# Swapping residues in a nanobody against Cu(+) exporting ATPase

Target sequence, from Cu(+) exporting ATPase: MTKIIMKLDTLTCPSCMTKIEGALNKMDGVKGVKVLFNASKIKAEVEPEIKGEALKQTVENLGYTVKDLKTKVSES

Starting nanobody, numbered sequentially along the chain: ELQLVESGGGLVQAGGSLTVSCAASGFTIRYYSMGWSRQAPGKERELVAGINKGGTIDYADTVKGRFTISRDNAKNTLYLQMNSLKPEDTAMYYCARASFNPGGGLGYYNYWGQGTQVTVSG

Structure prediction before any mutation:
């Protein structure tokens, strides 16, 4: 299981969650997305070949700043 | 490693039916846009059917109403059911996975198989 975790600048509008989730869920290889509004974090589960930089670029193209990006690979 | 293996091609009479299959390995087809293309001798490769990650299906006008794309996520396999076949459908049929396409829909394919020959006589 590969997870991509992005920290954003403080989110100020709830509709931003829907916009970010919608855009990331359209990306091939993305299995699931959760936006944690209060923590200003995005968690995405992806196929192993997917690089977090692609998700970061998509979020930045929507107009949000990604402050930090981590990739976690976990078993079971 | 990523692999797409087509099968099920053969010789069929005009008006007949045939289903071709594409077994995928190295990735999970549920999370990718997939499609079928074909190339007849002396002609350019033509997209005939696609299904995106969300299940939206698109067909070339030349096959609408006759061909059906589907997938079986449990078997990691893509299908093309071809009905009312015509001699003009004779071609090598290729299964393909689309690359990342930020705009959605059918983009371009950068992973494809070796193809399976479909020949329609009569």
């Amino acid at each position: 299981m590969t997870k991509i975790i992005m920290k954003l600048d403080t989110l100020t509008c709830p509709s931003c969650m829907t916009k970010i989730e919608g855009a990331l869920n359209k990306m091939d290889g993305v299995k699931g997305v959760k936006v944690l509004f209060n923590a200003s974090k995005i968690k995405a589960e992806v196929e192993p070949e997917i690089k977090g930089e692609a998700l970061k670029q998509t979020v930045e193209n929507l107009g949000y700043t990604v402050k930090d990006l981590k990739t976690k690979v976990s078993e079971s | 490693e990523l692999q797409l293996v087509e099968s099920g091609g053969g010789l069929v009479q005009a008006g007949g039916s045939l289903t071709v299959s594409c077994a995928a390995s190295g990735f999970t087809i549920r999370y990718y846009s997939m499609g079928w293309s074909r190339q007849a001798p002396g002609k350019e490769r033509e997209l005939v059917a696609g299904i995106n990650k969300g299940g939206t299906i698109d067909y070339a006008d030349t096959v609408k109403g006759r061909f059906t794309i589907s997938r079986d996520n449990a078997k990691n396999t893509l299908y093309l059911q071809m009905n009312s076949l015509k001699p003009e459908d004779t071609a090598m049929y290729y299964c393909a996975r689309a690359s990342f396409n930020p705009g959605g829909g059918l983009g371009y394919y950068n992973y494809w198989g070796q193809g399976t020959q479909v020949t329609v006589s009569g």

All structures and binding changes here come from a model's predictions for each variant, and none has been measured.

## Round 1

Q: What does the swap F100E, in the binder's CDR3, do?

A: Predicted affinity decreases, so the starting design remains the parent sequence, the best so far and the base for the next round. F100 rests against the target's M27, whereas the glutamate variant cannot be placed with confidence. A negative charge probably suits neither that hydrophobic neighbour nor the target's nearby acids, D28 and E49.

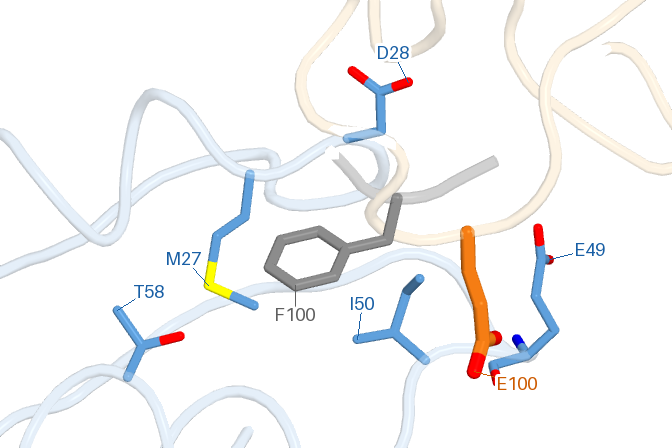
F100E with target residues M27, D28, E49, I50 and T58, showing the old side chain in gray, the new one in orange and the target's residues in blue. Throughout, dashed lines are the polar contacts of just the one model drawn; the description keeps to bonds found in a majority of the models.

## Round 2

Q: How does R97K, also in CDR3, fare?

A: Predicted affinity is about the same, and the swap is not kept. R97 forms a salt bridge with the target's E49. Lysine retains the positive charge and could plausibly do the same job, though the modelled complex is too uncertain to show it.

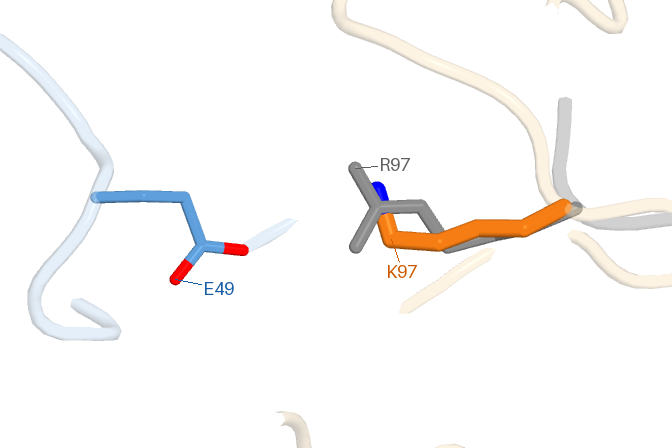
R97K beside the target's E49.

## Round 3

Q: What happens with F100L?

A: The swap is predicted to be harmless, with no gain, so the parent sequence stands. Where phenylalanine lies against the target's M27, leucine settles against D28 and I50. This suggests that the position does not need an aromatic ring, since another nonpolar side chain can find comparable packing.

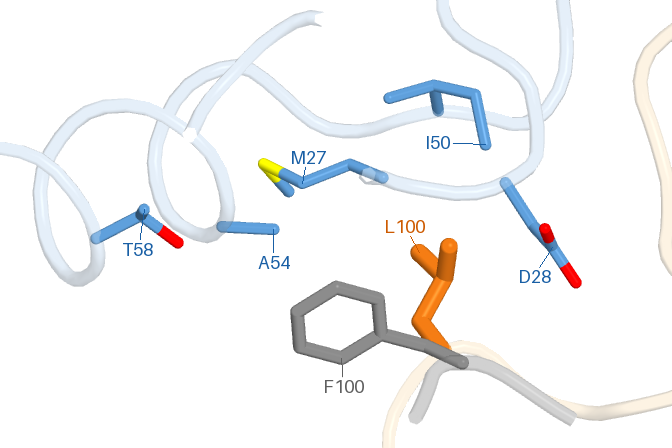
F100L among target residues M27, D28, I50, A54 and T58.

## Round 4

Q: In CDR1, what is the effect of T28S?

A: The variant is expected to be a weaker binder and is dropped. The binder's T28 hydrogen-bonds to the target's E47 through both backbone and side chain. Serine keeps the hydroxyl but lacks the methyl group, so threonine's branched shape may help hold the loop in place. There is no reliable structure of the variant to check this against.

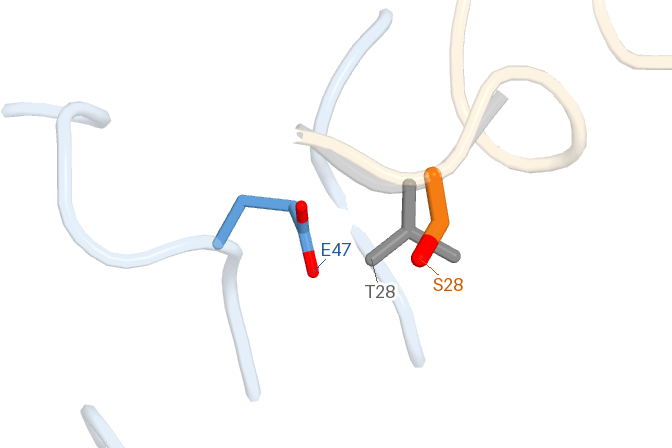
T28S next to the target's E47.

## Round 5

Q: What does S33H, further along CDR1, do?

A: Predicted affinity is essentially unchanged, and serine stays. S33 makes backbone and side-chain hydrogen bonds to the target's D28. Histidine can also donate a hydrogen bond, which might explain the tolerance, but its placement is unresolved.

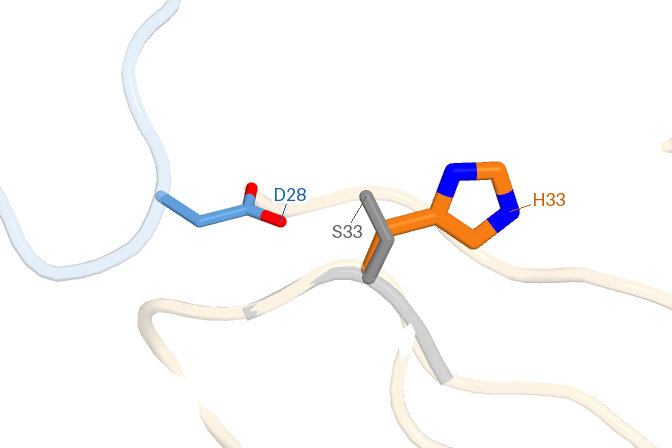
S33H with the target's D28.

## Round 6

Q: How does T28R compare with the parent sequence?

A: Its predicted affinity is lower, so it is set aside. Arginine could in principle replace threonine's hydrogen bond to the target's E47 with a salt bridge, but no dependable binding arrangement emerges. A long, flexible side chain may fit poorly here despite its complementary charge.

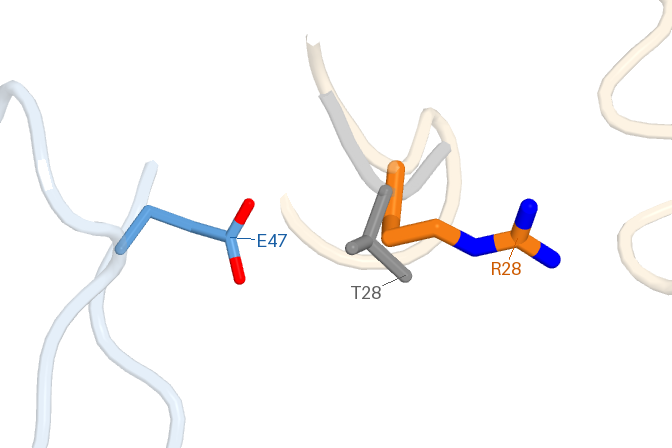
T28R and the target's E47.

## Round 7

Q: What follows from Y31T in CDR1?

A: The swap is predicted to be harmful, and tyrosine stays. The binder's Y31 shares a backbone-to-backbone hydrogen bond with the target's G29 and lies across target residues G29, K31 and E47. Threonine is probably too small to cover that surface, and the model is unsure where the variant sits.

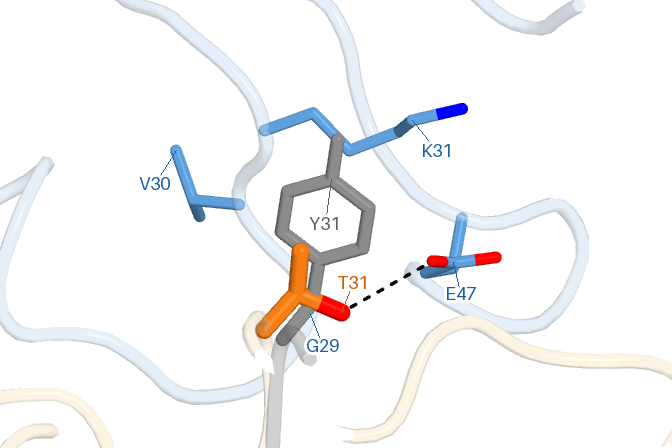
Y31T with target residues G29, V30, K31 and E47.

## Round 8

Q: What about T28K?

A: Predicted affinity decreases, leaving the parent sequence in place. Threonine's hydrogen bonds to the target's E47 give way to an ill-defined complex. With serine, arginine and lysine all doing worse, neither a hydroxyl nor a positive charge seems enough to replace threonine's compact, branched shape.

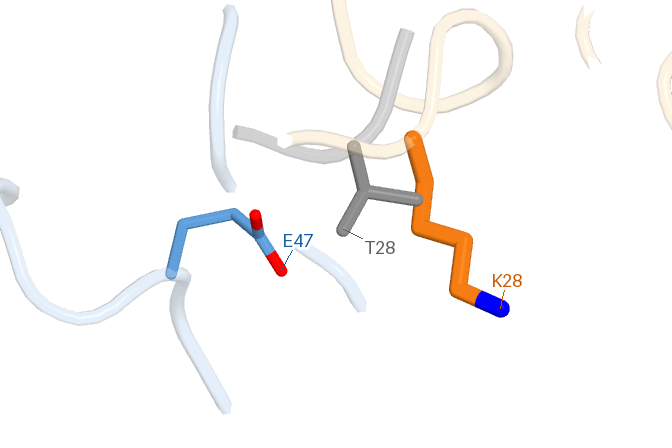
T28K alongside the target's E47.

## Round 9

Q: How does the binder respond to Y31Q?

A: It is expected to bind more weakly, and the swap is discarded. Glutamine reaches further than threonine, but it is flexible and has no broad ring to lay over the target's G29, K31 and E47. That is a plausible cause, although the new contacts cannot be read reliably.

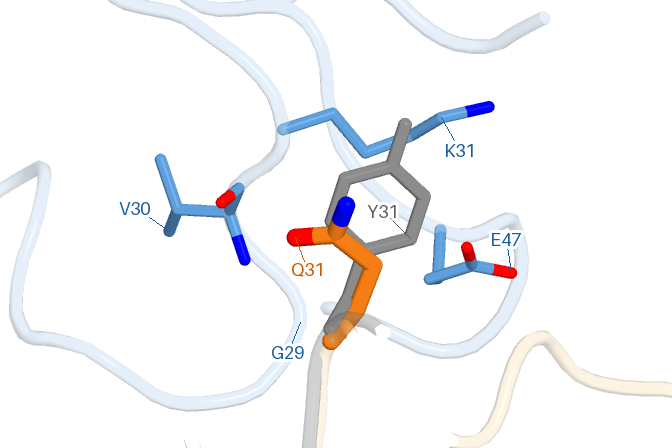
Y31Q near the target's G29, V30, K31 and E47.

## Round 10

Q: And Y31D?

A: Predicted affinity is lower, so Y31 remains. Aspartate removes the ring and would bring a negative charge close to the target's E47, though its position is uncertain. Since the neutral replacements also do worse, lost ring packing is the simplest explanation for all three.

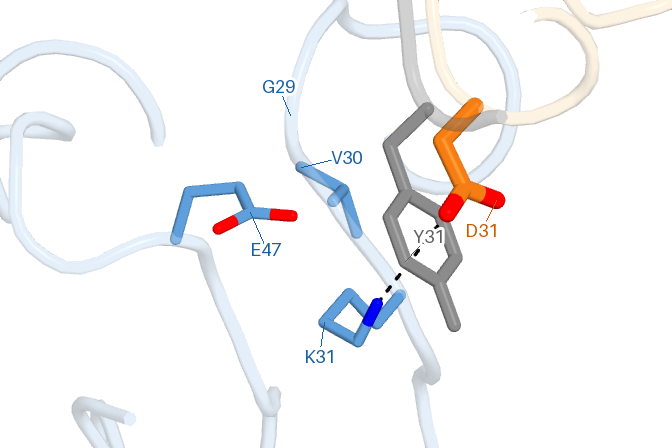
Y31D shown with G29, V30, K31 and E47 of the target.

## Round 11

Q: What does Y32F/N52A/D58E/G104P, spanning all three CDRs, do?

A: The combination is predicted to be harmful and is not adopted. Y32 sits against the target's G29, E47 and E49 and hydrogen-bonds to E49, a bond that phenylalanine's side chain cannot make. The binder's N52, D58 and G104 have no consistent target contact, but changing them could alter loop shape. The variant has no trustworthy placement, and no single swap can be blamed.

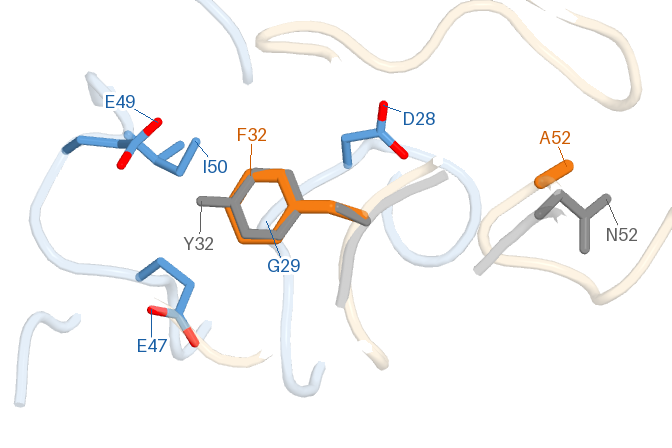
Y32F and N52A with target residues D28, G29, E47, E49 and I50.

## Round 12

Q: What is the result of Y32H alone?

A: Predicted affinity decreases, and tyrosine is retained. Histidine offers a ring and a hydrogen-bond donor, but it is shorter. It may be unable to reach the target's E49 while also covering G29 and E47 as tyrosine does. The model leaves its contacts unsettled.

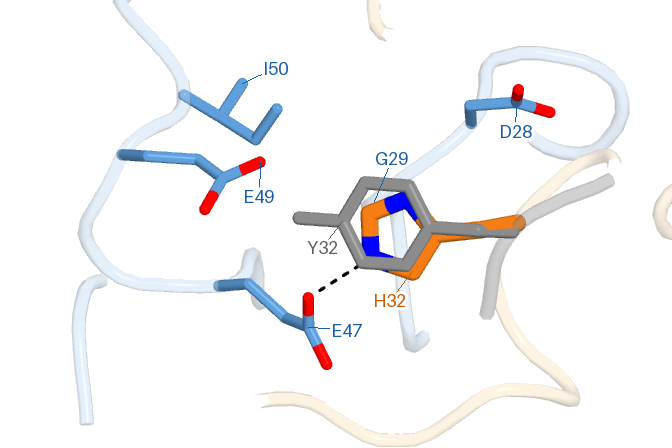
Y32H among the target's D28, G29, E47, E49 and I50.

## Round 13

Q: How does F27H, near the start of CDR1, turn out?

A: This variant is expected to be a weaker binder and goes no further. F27 only grazes the target's E47, and the variant is not placed with any certainty, so contacts do not explain the loss. Phenylalanine here often supports CDR1 from within a nanobody, a role that the more polar histidine may fill less well.

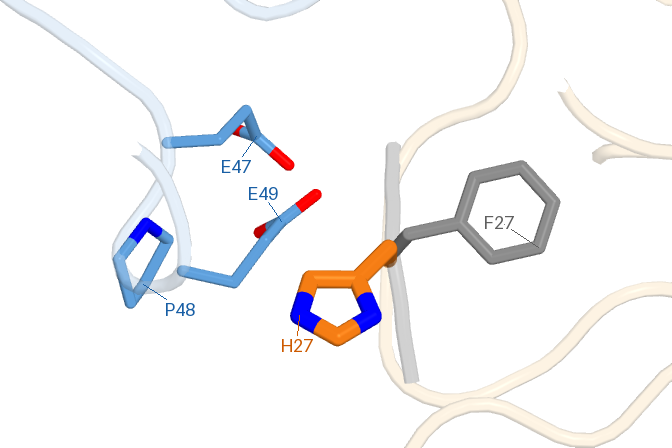
F27H with target residues E47, P48 and E49.

## Round 14

Q: What comes of T28S/Y32F/F100G/Y108K, in CDR1 and CDR3?

A: Predicted affinity holds roughly level, and the parent sequence is unchanged. The swaps alter the binder's T28, a partner of the target's E47, and remove both the hydroxyl that bonds to target E49 and the ring that meets target M27. Y108 has no lasting target contact.

Because T28S alone is predicted to be harmful, the other swaps may offset it, but the complex is too uncertain to show how.

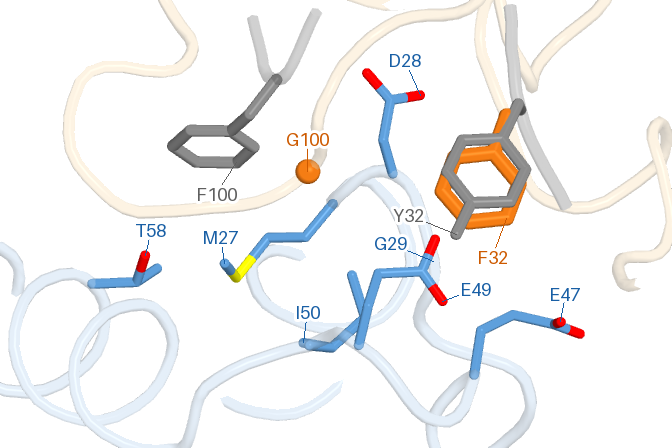
Y32F and F100G with target residues including M27, D28, G29, E47 and E49.

## Round 15

Q: What does A98G/S99F/F100P/L106I, all within CDR3, do?

A: Predicted affinity increases greatly, and this variant becomes the parent sequence. S99 only brushes the target's D28, whereas F99 makes a backbone hydrogen bond to it and presses against target E49 and I50. P100 trades phenylalanine's contact with target M27 for D28 and I50. Position 98 still just skims D28, and position 106 still has no regular target partner.

Further along the loop, the binder's G103 and G105 gain backbone hydrogen bonds to N61 and T58, respectively, on a target helix. CDR1 gives up some contacts: T28 loses its side-chain bond to target E47, and Y32 loses both its bond and its packing with target E49.

A reasonable inference is that flexible glycine and rigid proline reshape CDR3, while the new ring covers nonpolar surface at I50. The swaps arrive together, however, so the credit belongs to the set.

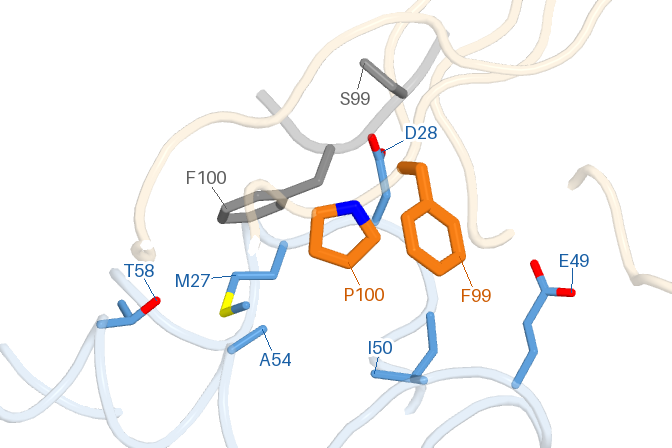
F100P and S99F with target residues M27, D28, E49, I50, A54 and T58.

## Round 16

Q: How does T28Y/P100M/P102V/G104Q compare with the new parent sequence?

A: Predicted affinity is far lower, and none of these swaps is kept. In the parent sequence, T28 has a backbone hydrogen bond to the target's E47, and P100 nestles against target D28 and I50. P102 and G104 lightly touch the target helix around A54 and Q57.

The model finds no convincing fit for the variant. Replacing two prolines and a glycine may undo the shape of CDR3, and tyrosine may be too bulky at position 28, but these effects cannot be separated.

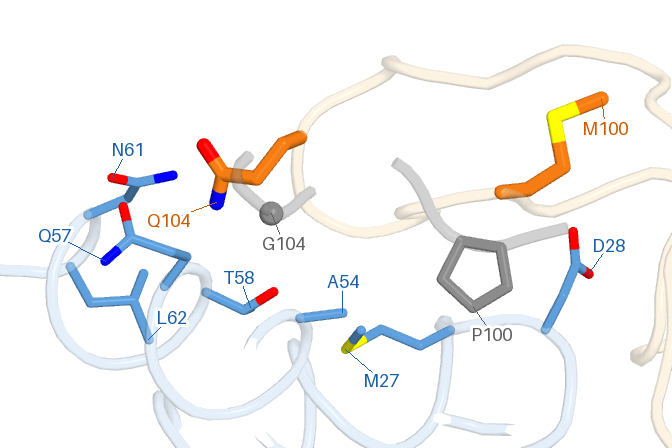
P100M and G104Q, laid onto the parent sequence's pose, with target residues including D28, A54, Q57, T58 and N61.

## Round 17

Q: What does R97K do in the current parent sequence?

A: This time it is predicted to be helpful, and it is carried forward. Lysine keeps arginine's salt bridge to the target's E49, while the binder's Y32 regains its hydrogen bond and packing with that same glutamate. The smaller charged group may leave room for both residues to engage E49. That would fit the neutral result in round 2, where the parent sequence already has those Y32 contacts.

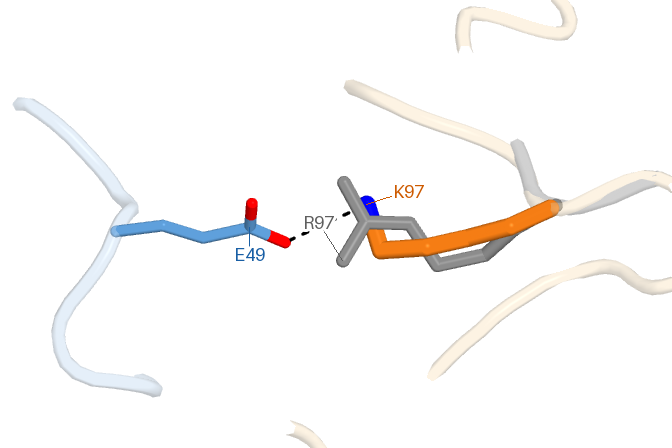
R97K with the target's E49.

## Round 18

Q: What is the effect of I29F in CDR1?

A: Predicted affinity is higher, and the swap is kept. Neither isoleucine nor phenylalanine makes sustained contact with the target. Elsewhere, the binder's K53 gains packing against target K26, and Y31 stops leaning on target E47. The larger side chain may adjust the loops from inside the nanobody, but the contacts alone do not account for the gain.

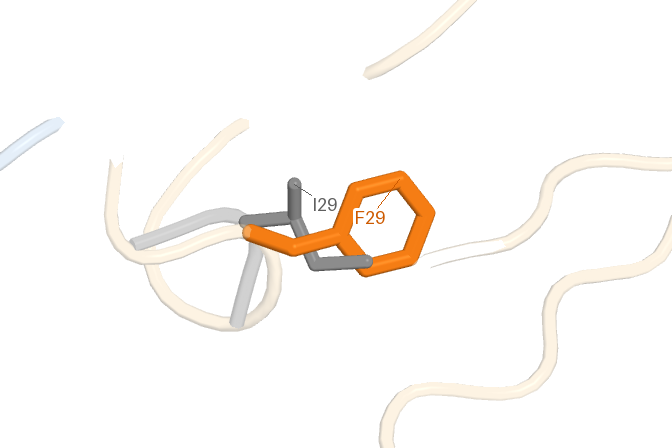
I29F, with no target residue close enough to be drawn.

## The final design

The best design overall carries I29F/R97K/A98G/S99F/F100P/L106I. It is expected to be a far stronger binder than the starting nanobody, and its interface is modelled with confidence.

Final sequence: ELQLVESGGGLVQAGGSLTVSCAASGFTFRYYSMGWSRQAPGKERELVAGINKGGTIDYADTVKGRFTISRDNAKNTLYLQMNSLKPEDTAMYYCAKGFPNPGGGIGYYNYWGQGTQVTVSG

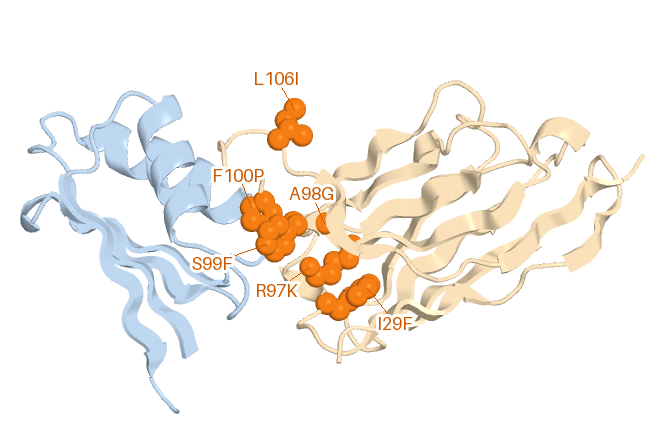
The whole final complex, with the target in pale blue, the binder in pale orange and the side chains that differ from the start as orange spheres.

## What this target wants from a binder

The predictions favor a binder that meets the target's acidic loop residues D28, E47 and E49 with hydrogen-bond donors and a well-placed positive charge. In CDR1, that means threonine at 28 to bond with target E47, and tyrosines at 31 and 32 to cover the surface around target G29 and K31 and reach E49. S33 bonds to target D28, with histidine tolerated in its place. Phenylalanine is preferred at binder positions 27 and 29, probably as internal support. In CDR2, K53 bonds to the target backbone at N25, M27 and V30, although no round tests an alternative.

In CDR3, the predictions favor G98, F99, P100 and I106 as a set, which puts nonpolar rings against the target's I50 and brings G103 into a backbone bond with target N61. With that loop in place, lysine is preferred to arginine at 97 for the salt bridge to E49.

They disfavor acidic side chains at binder positions 31 and 100, long basic ones at 28, smaller polar replacements for the CDR1 aromatics, and the combined replacement of T28, P100, P102 and G104. A complementary charge does not guarantee a predicted gain, and a swap that is neutral in one parent sequence can be worth trying again in another.